Side-chain edits to a minibinder against a hydrogenase maturation protease

The target was a hydrogenase maturation protease from unclassified Verrucomicrobiota.

Target sequence: MLRHGVILKVPAVFMAKALIIGYGNPLRGDDGLGWHAARRLADVAATHDAGVLTCHQLMPELAQQISEVQTVVFVDAASEGPPGRLDWRRVEPQAGPVSFTHHVSLESLLGMAKELYGRSPQAFVVSIVGETFECGEDLSPAVRAALPALVKLVDDLLAGKT

Starting binder sequence: GELEREIKMLKLNIELAEVVAKEAAKDLAEFREKAENAKDPKEKAKSFELYAKEIELYKDTLDQLFAHIRKHAEAIKRLLA

Folding the sequences together gives this model.
Amino acid sequence: MLRHGVILKVPAVFMAKALIIGYGNPLRGDDGLGWHAARRLADVAATHDAGVLTCHQLMPELAQQISEVQTVVFVDAASEGPPGRLDWRRVEPQAGPVSFTHHVSLESLLGMAKELYGRSPQAFVVSIVGETFECGEDLSPAVRAALPALVKLVDDLLAGKT
Amino acid sequence: GELEREIKMLKLNIELAEVVAKEAAKDLAEFREKAENAKDPKEKAKSFELYAKEIELYKDTLDQLFAHIRKHAEAIKRLLA
């Protein structure tokens, strides 16, 4: 069977198990959490045969990459709550039209993966509540102190422990 | 098929990249203003360093937008051929 480049192509023959995506602006204080976490997640990624990506903004083109994995873990700073609090949740794809006024949501990105590529992975977002988002490359002490727990949580999620 | 899916994805990427570029331009102005207004010499030097890095982010944002536009134009040419 030698057909390629059409809807009948089966790209899942060599799916990577997982993808870790840290995102945000590393020049805006705690908004750089995803970038700092990604650097600390190299060993976890190797253990789970996972890729690691960083980006400033979630772009629609990412939908193809996430459709090719079984599990995706997003890492992002949260803006609400007590600084340094570690949270996580499952993310479900949202069907329907996509509108871009400021950003693409995680749900919309997963929805695009399902709609355009026929698959959406199991998805989690892991966050630490930021203290400051001012110009700067450093994480606040409260956020930096929570990084080891974030690394362990990502490891547990990829291992199927909740 | 695959070509129409590519064209749709490129259009979505252009739309978001334009929004991101506008926000990056606002951020760049903020970084410059903070650097110009800093009073402490060490803080001022660090702030201009951050401003220079934000310029690189802005350049990267524009490069991504231009790449999407170029790829979209090429995909349209293939569709019409």

All structures and binding outcomes described here were computed predictions, not measurements.

Step 1. Following K8F+L16I, the complex showed improved predicted binding, and both edits, in the binder's first helix, were kept. F8 gave up a salt bridge to target E115 but still lay against L116, a suitably nonpolar partner. I16 retained target M59, P60, F100 and V104 while losing H103. Either edit could have supplied the gain.

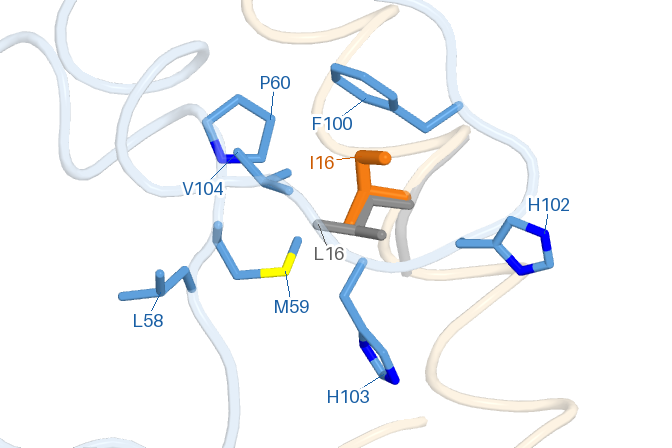
L16I beside target M59, P60, F100 and V104, with the old side chain gray, the new one orange and target residues blue. Each close-up shows one of several predicted models, with close polar atoms joined by dashes; the text counts only contacts that most of the models share.

Step 2. L12A+E23R+F31W was expected to weaken binding relative to the best design so far, and was discarded. R23 gained a hydrogen bond to target Q57, but A12 offered less nonpolar surface beside target P60, and the bulkier W31 lost target R28.

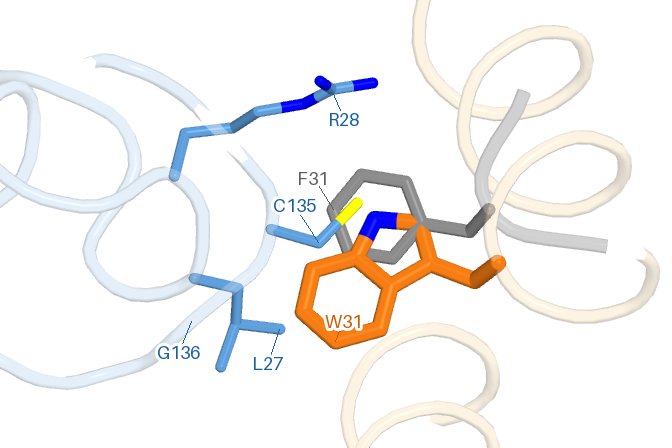
F31W near target L27, R28 and C135.

Step 3. For E30D+K53G, predicted binding was about steady, and neither edit was kept. The shorter D30 preserved the salt bridge to target R28. In the second helix, G53 lost the bridge to target E137 and most contact with L27, suggesting that the lysine was dispensable or its loss offset.

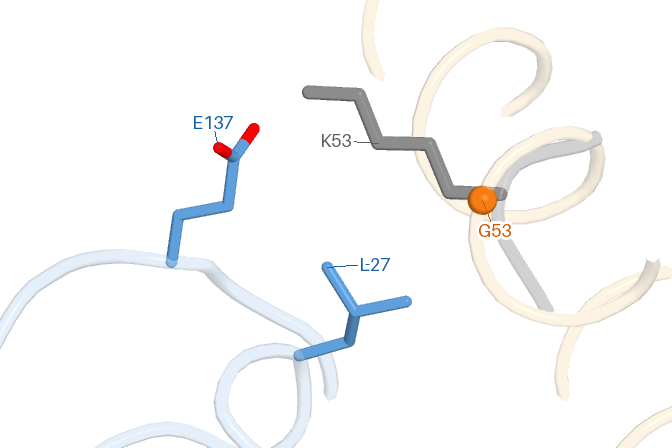
K53G near target L27 and E137.

Step 4. Following L12Y+I16H, modelled binding was greatly impaired, and the pair was dropped. Y12 added target F100 and M112, whereas H16 lost F100 and binder N13 lost its hydrogen bond to the target E61 backbone. The polar histidine may have been poorly suited to target M59, P60 and V104.

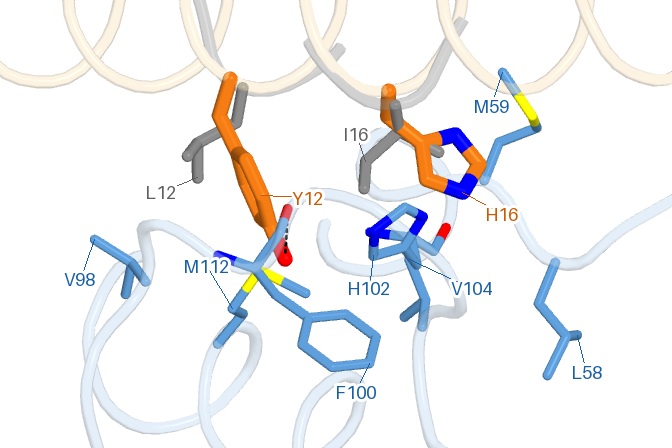
L12Y+I16H among target M59, F100, V104 and M112.

Step 5. I16P+E30Q+F31Y was expected to weaken binding greatly and was rejected. P16 lost target F100, and proline tends to disrupt helices. Q30 reduced the salt bridge with target R28 to a hydrogen bond, while Y31 exchanged R28 contact for hydrogen bonds to the target backbone at L27 and G136.

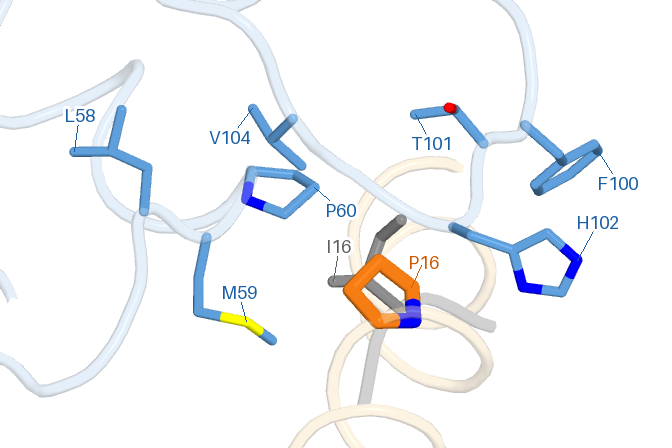
I16P near target M59, P60, F100 and V104.

Step 6. For I16F+H68M, computed binding was lower, so the step 1 design stood. F16 kept the isoleucine's partners and added target H103, while M68, like the histidine, only grazed the target. These contacts did not explain the decline.

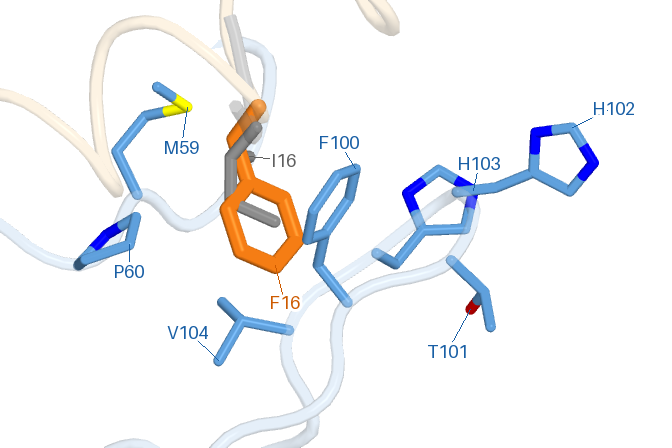
I16F among target M59, P60, F100 and H103.

Step 7. Following E15Y+E23D+K53L, predicted binding was essentially unchanged, and the edits were not retained. Y15 gained target F100, and D23 lost only a marginal contact. L53 still lay against target L27 and E137 without a salt bridge, again suggesting that the charge was not essential.

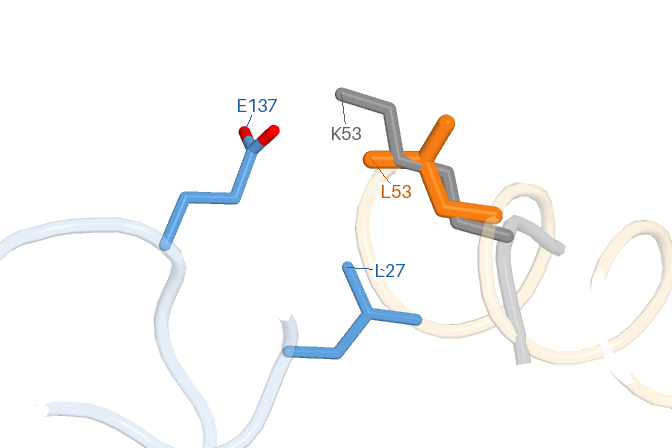
K53L beside target L27 and E137.

Step 8. R5Y+F31W was expected to weaken binding sharply and was discarded. Y5 kept target L116 but lost Y117. As in step 2, W31 lost target R28 and binder L50 parted from target C135 and G136, so the larger ring may have fitted poorly between these loops.

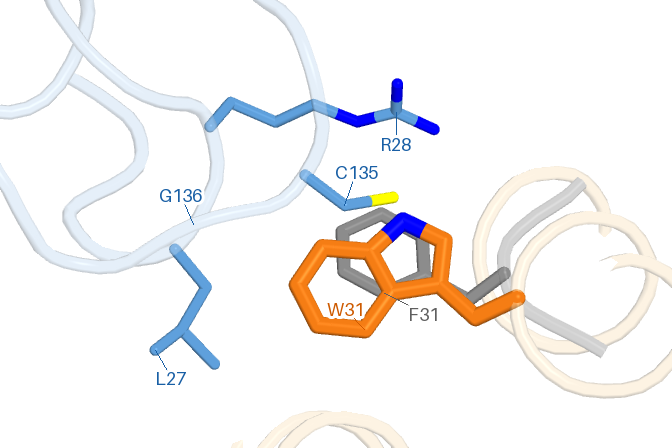
F31W with target L27, R28, C135 and G136.

Step 9. For V19A+K53I, modelled binding was far lower, and both edits were dropped. The smaller A19 kept target H102 but lost T101, and I53 lost target E137. Since other replacements of K53 had been tolerated, reduced packing at position 19 or the branched shape of I53 seemed likelier causes than the missing charge.

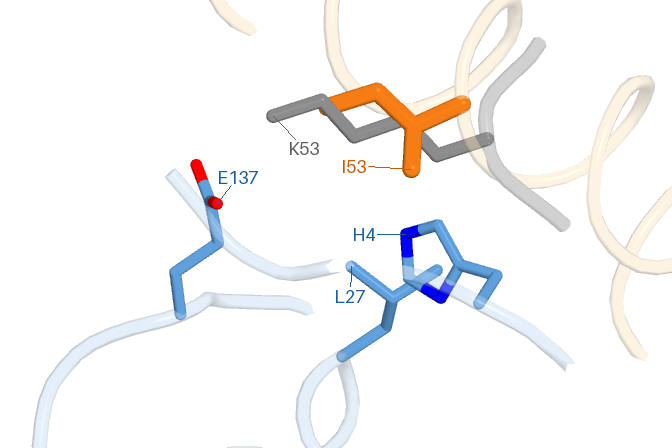
K53I near target H4, L27 and E137.

Step 10. Following V20W+F31I, the complex showed roughly unchanged predicted binding, and the pair was not adopted. W20 reached target H56 as well as Q57, whereas I31 lost target L27 and R28, keeping only C135. A gain and a loss may have cancelled.

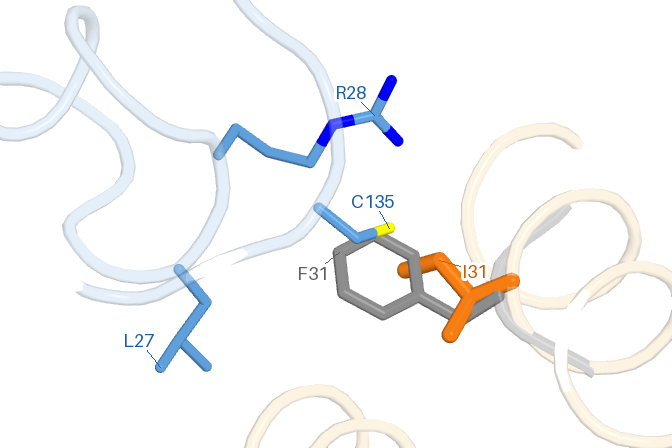
F31I near target L27, R28 and C135.

Step 11. K34W+H68F was expected to improve binding and gave the new best design so far. W34 added target E134 to the existing C135 contact. F68 rested against target M59 and E61, which the histidine had scarcely reached, and binder N13 gained a hydrogen bond to E61. Both rings plausibly buried more surface, with methionine a particularly good partner for phenylalanine.

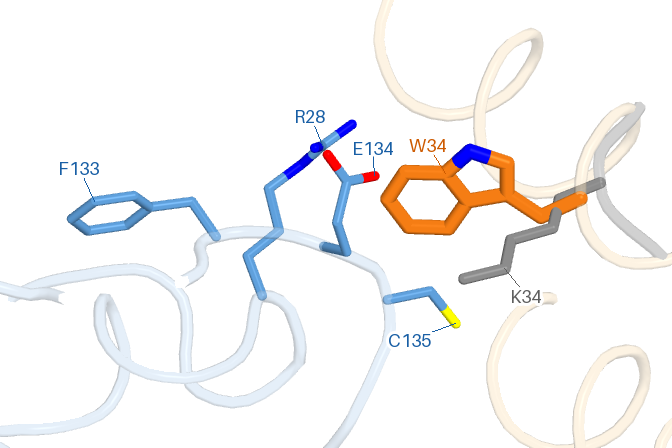
K34W beside target F133, E134 and C135.

Step 12. For K53H+T61M+K71Y, predicted binding was lower than for the step 11 design, which was retained. Each edit removed a polar interaction from the second helix: H53 the salt bridge to target E137, M61 the hydrogen bond to target H56, and Y71 the salt bridge to target E61. Packing by M61 apparently did not compensate.

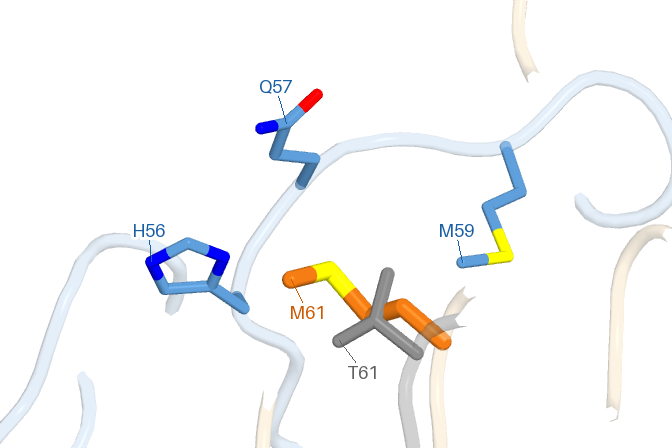
T61M among target H56, Q57 and M59.

Step 13. Following W34K+S47N, computed binding was impaired, and the edits were rejected. The restored K34 lost target E134, and binder position 47 made no lasting contact before or after. The binder also shifted on the target, which made the cause hard to locate.

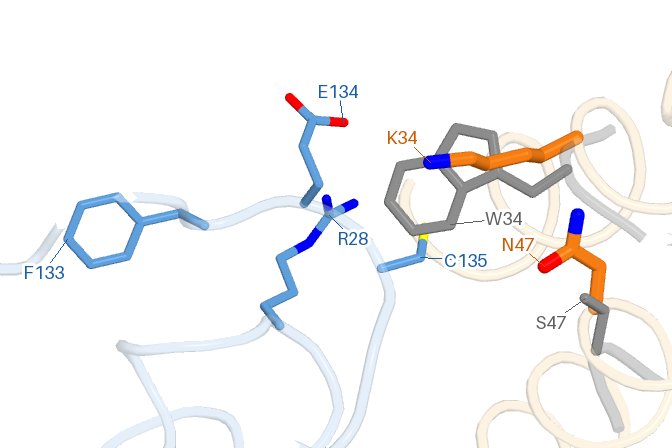
W34K+S47N with target R28, E134 and C135.

Step 14. I16M+K53W was expected to leave binding much as it was, and was not carried forward. M16 traded target P60 and V104 for Q57, L58, M59 and F100, remaining in largely nonpolar surroundings. W53 replaced the salt bridge to target E137 with packing.

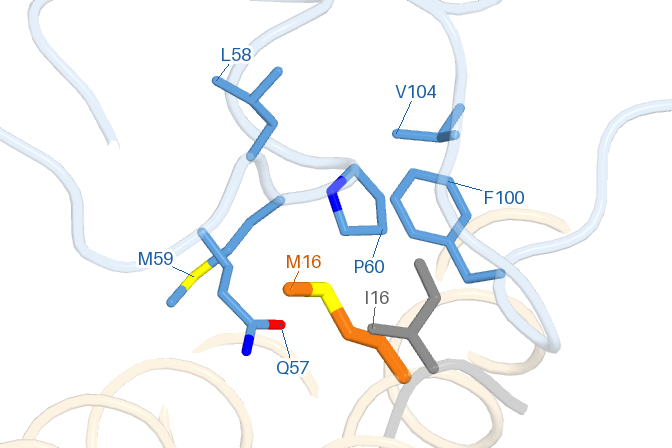
I16M among target Q57, L58, M59, P60 and F100.

Step 15. For L12Y+T61S, modelled binding was lower, and the pair was dropped. Y12 kept the leucine's partners and added target S99. S61, however, lost the hydrogen bond to target H56 and the packing against Q57 and M59, suggesting that the threonine's methyl group had helped to seat its hydroxyl.

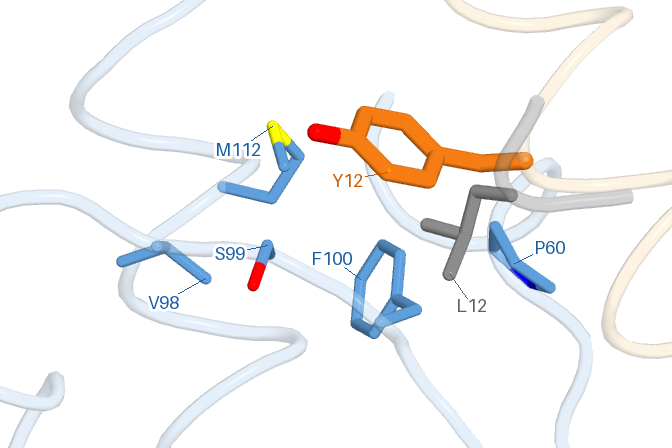
L12Y near target P60, S99, F100 and M112.

Step 16. Following F31L+L57H, predicted binding was severely impaired, and neither edit was kept. L31 lost target L27 and R28. H57 formed a hydrogen bond to target H56 but lost P26 and L27. Both edits thus withdrew nonpolar cover from target L27, a plausible reason for so large a decline.

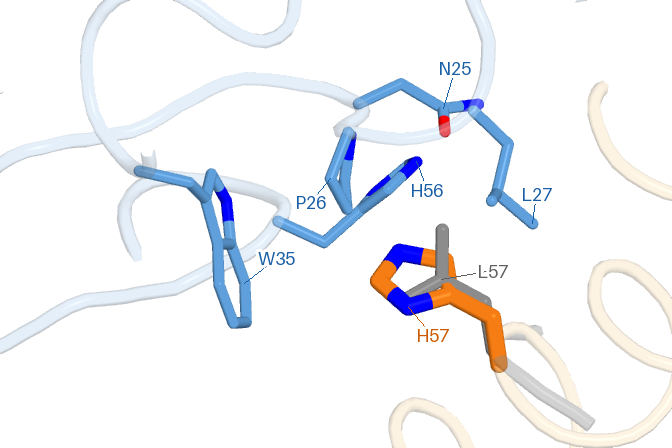
L57H beside target P26, L27 and H56.

Step 17. L12Y+K26P+W34K was expected to improve binding, and all three edits were kept. Y12 retained target P60, F100 and M112 and now reached P97, donating a hydrogen bond to its backbone, while binder E15 bonded to the target F100 backbone. Binder position 26 had no stable contact as lysine or proline, and K34 lost target E134. The backbone bonds, not gained with Y12 in steps 4 and 15, may have made the difference, although no edit was tested alone.

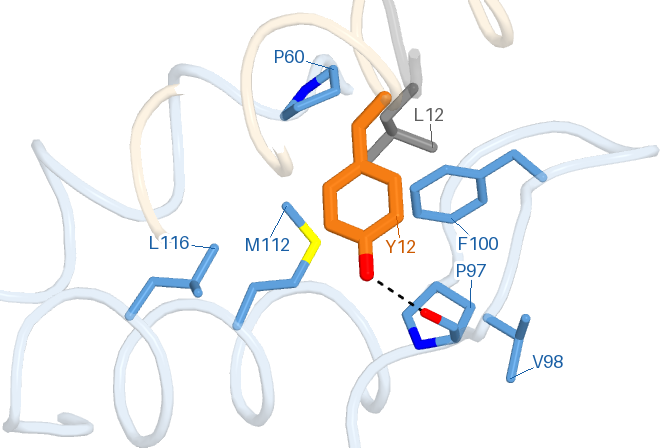
L12Y among target P60, P97, F100 and M112.

The step 17 design was the best overall and was predicted to bind far better than the starting design. It carried K8F+L12Y+L16I+K26P+H68F, position 34 having returned to lysine.

Final binder sequence: GELEREIFMLKYNIEIAEVVAKEAAPDLAEFREKAENAKDPKEKAKSFELYAKEIELYKDTLDQLFAFIRKHAEAIKRLLA

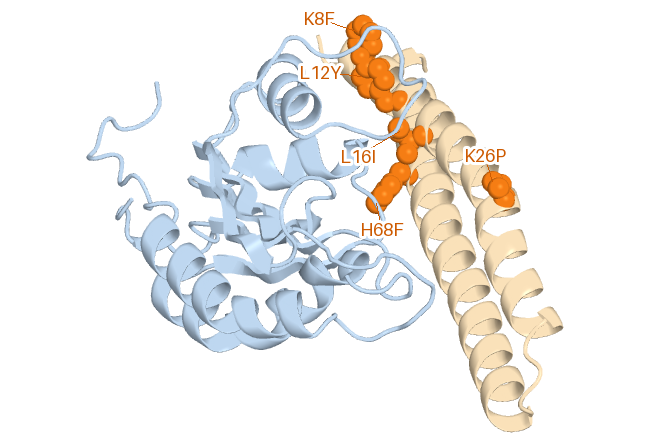
The final complex, with the target pale blue, the binder pale orange and side chains that differ from the start as orange spheres.

The predictions favored a largely nonpolar first-helix face, with binder F8, M9, Y12, I16 and V19 covering target P60, L116 and the loop from P97 to V104. Because edits always came in groups, preferences at single positions remained inferences. Position 16 suited isoleucine or methionine, and tyrosine at 12 accompanied a gain only when it reached the target backbone. Further along, phenylalanine at 31 best spanned target L27, R28 and C135, while acidic side chains at 27 and 30 paired with R28.

On the second helix, the predictions favored leucine at 57 against target P26 and L27, threonine at 61 bonded to target H56, phenylalanine at 68 against target M59, and lysine at 71 opposite target E61. Binder position 53 tolerated several side chains. The changes to avoid, on this evidence, were histidine, proline or phenylalanine at 16, tryptophan at 31, alanine at 12 or 19, and combinations that uncovered target L27 at both 31 and 57 or removed the hydrogen bond from binder T61.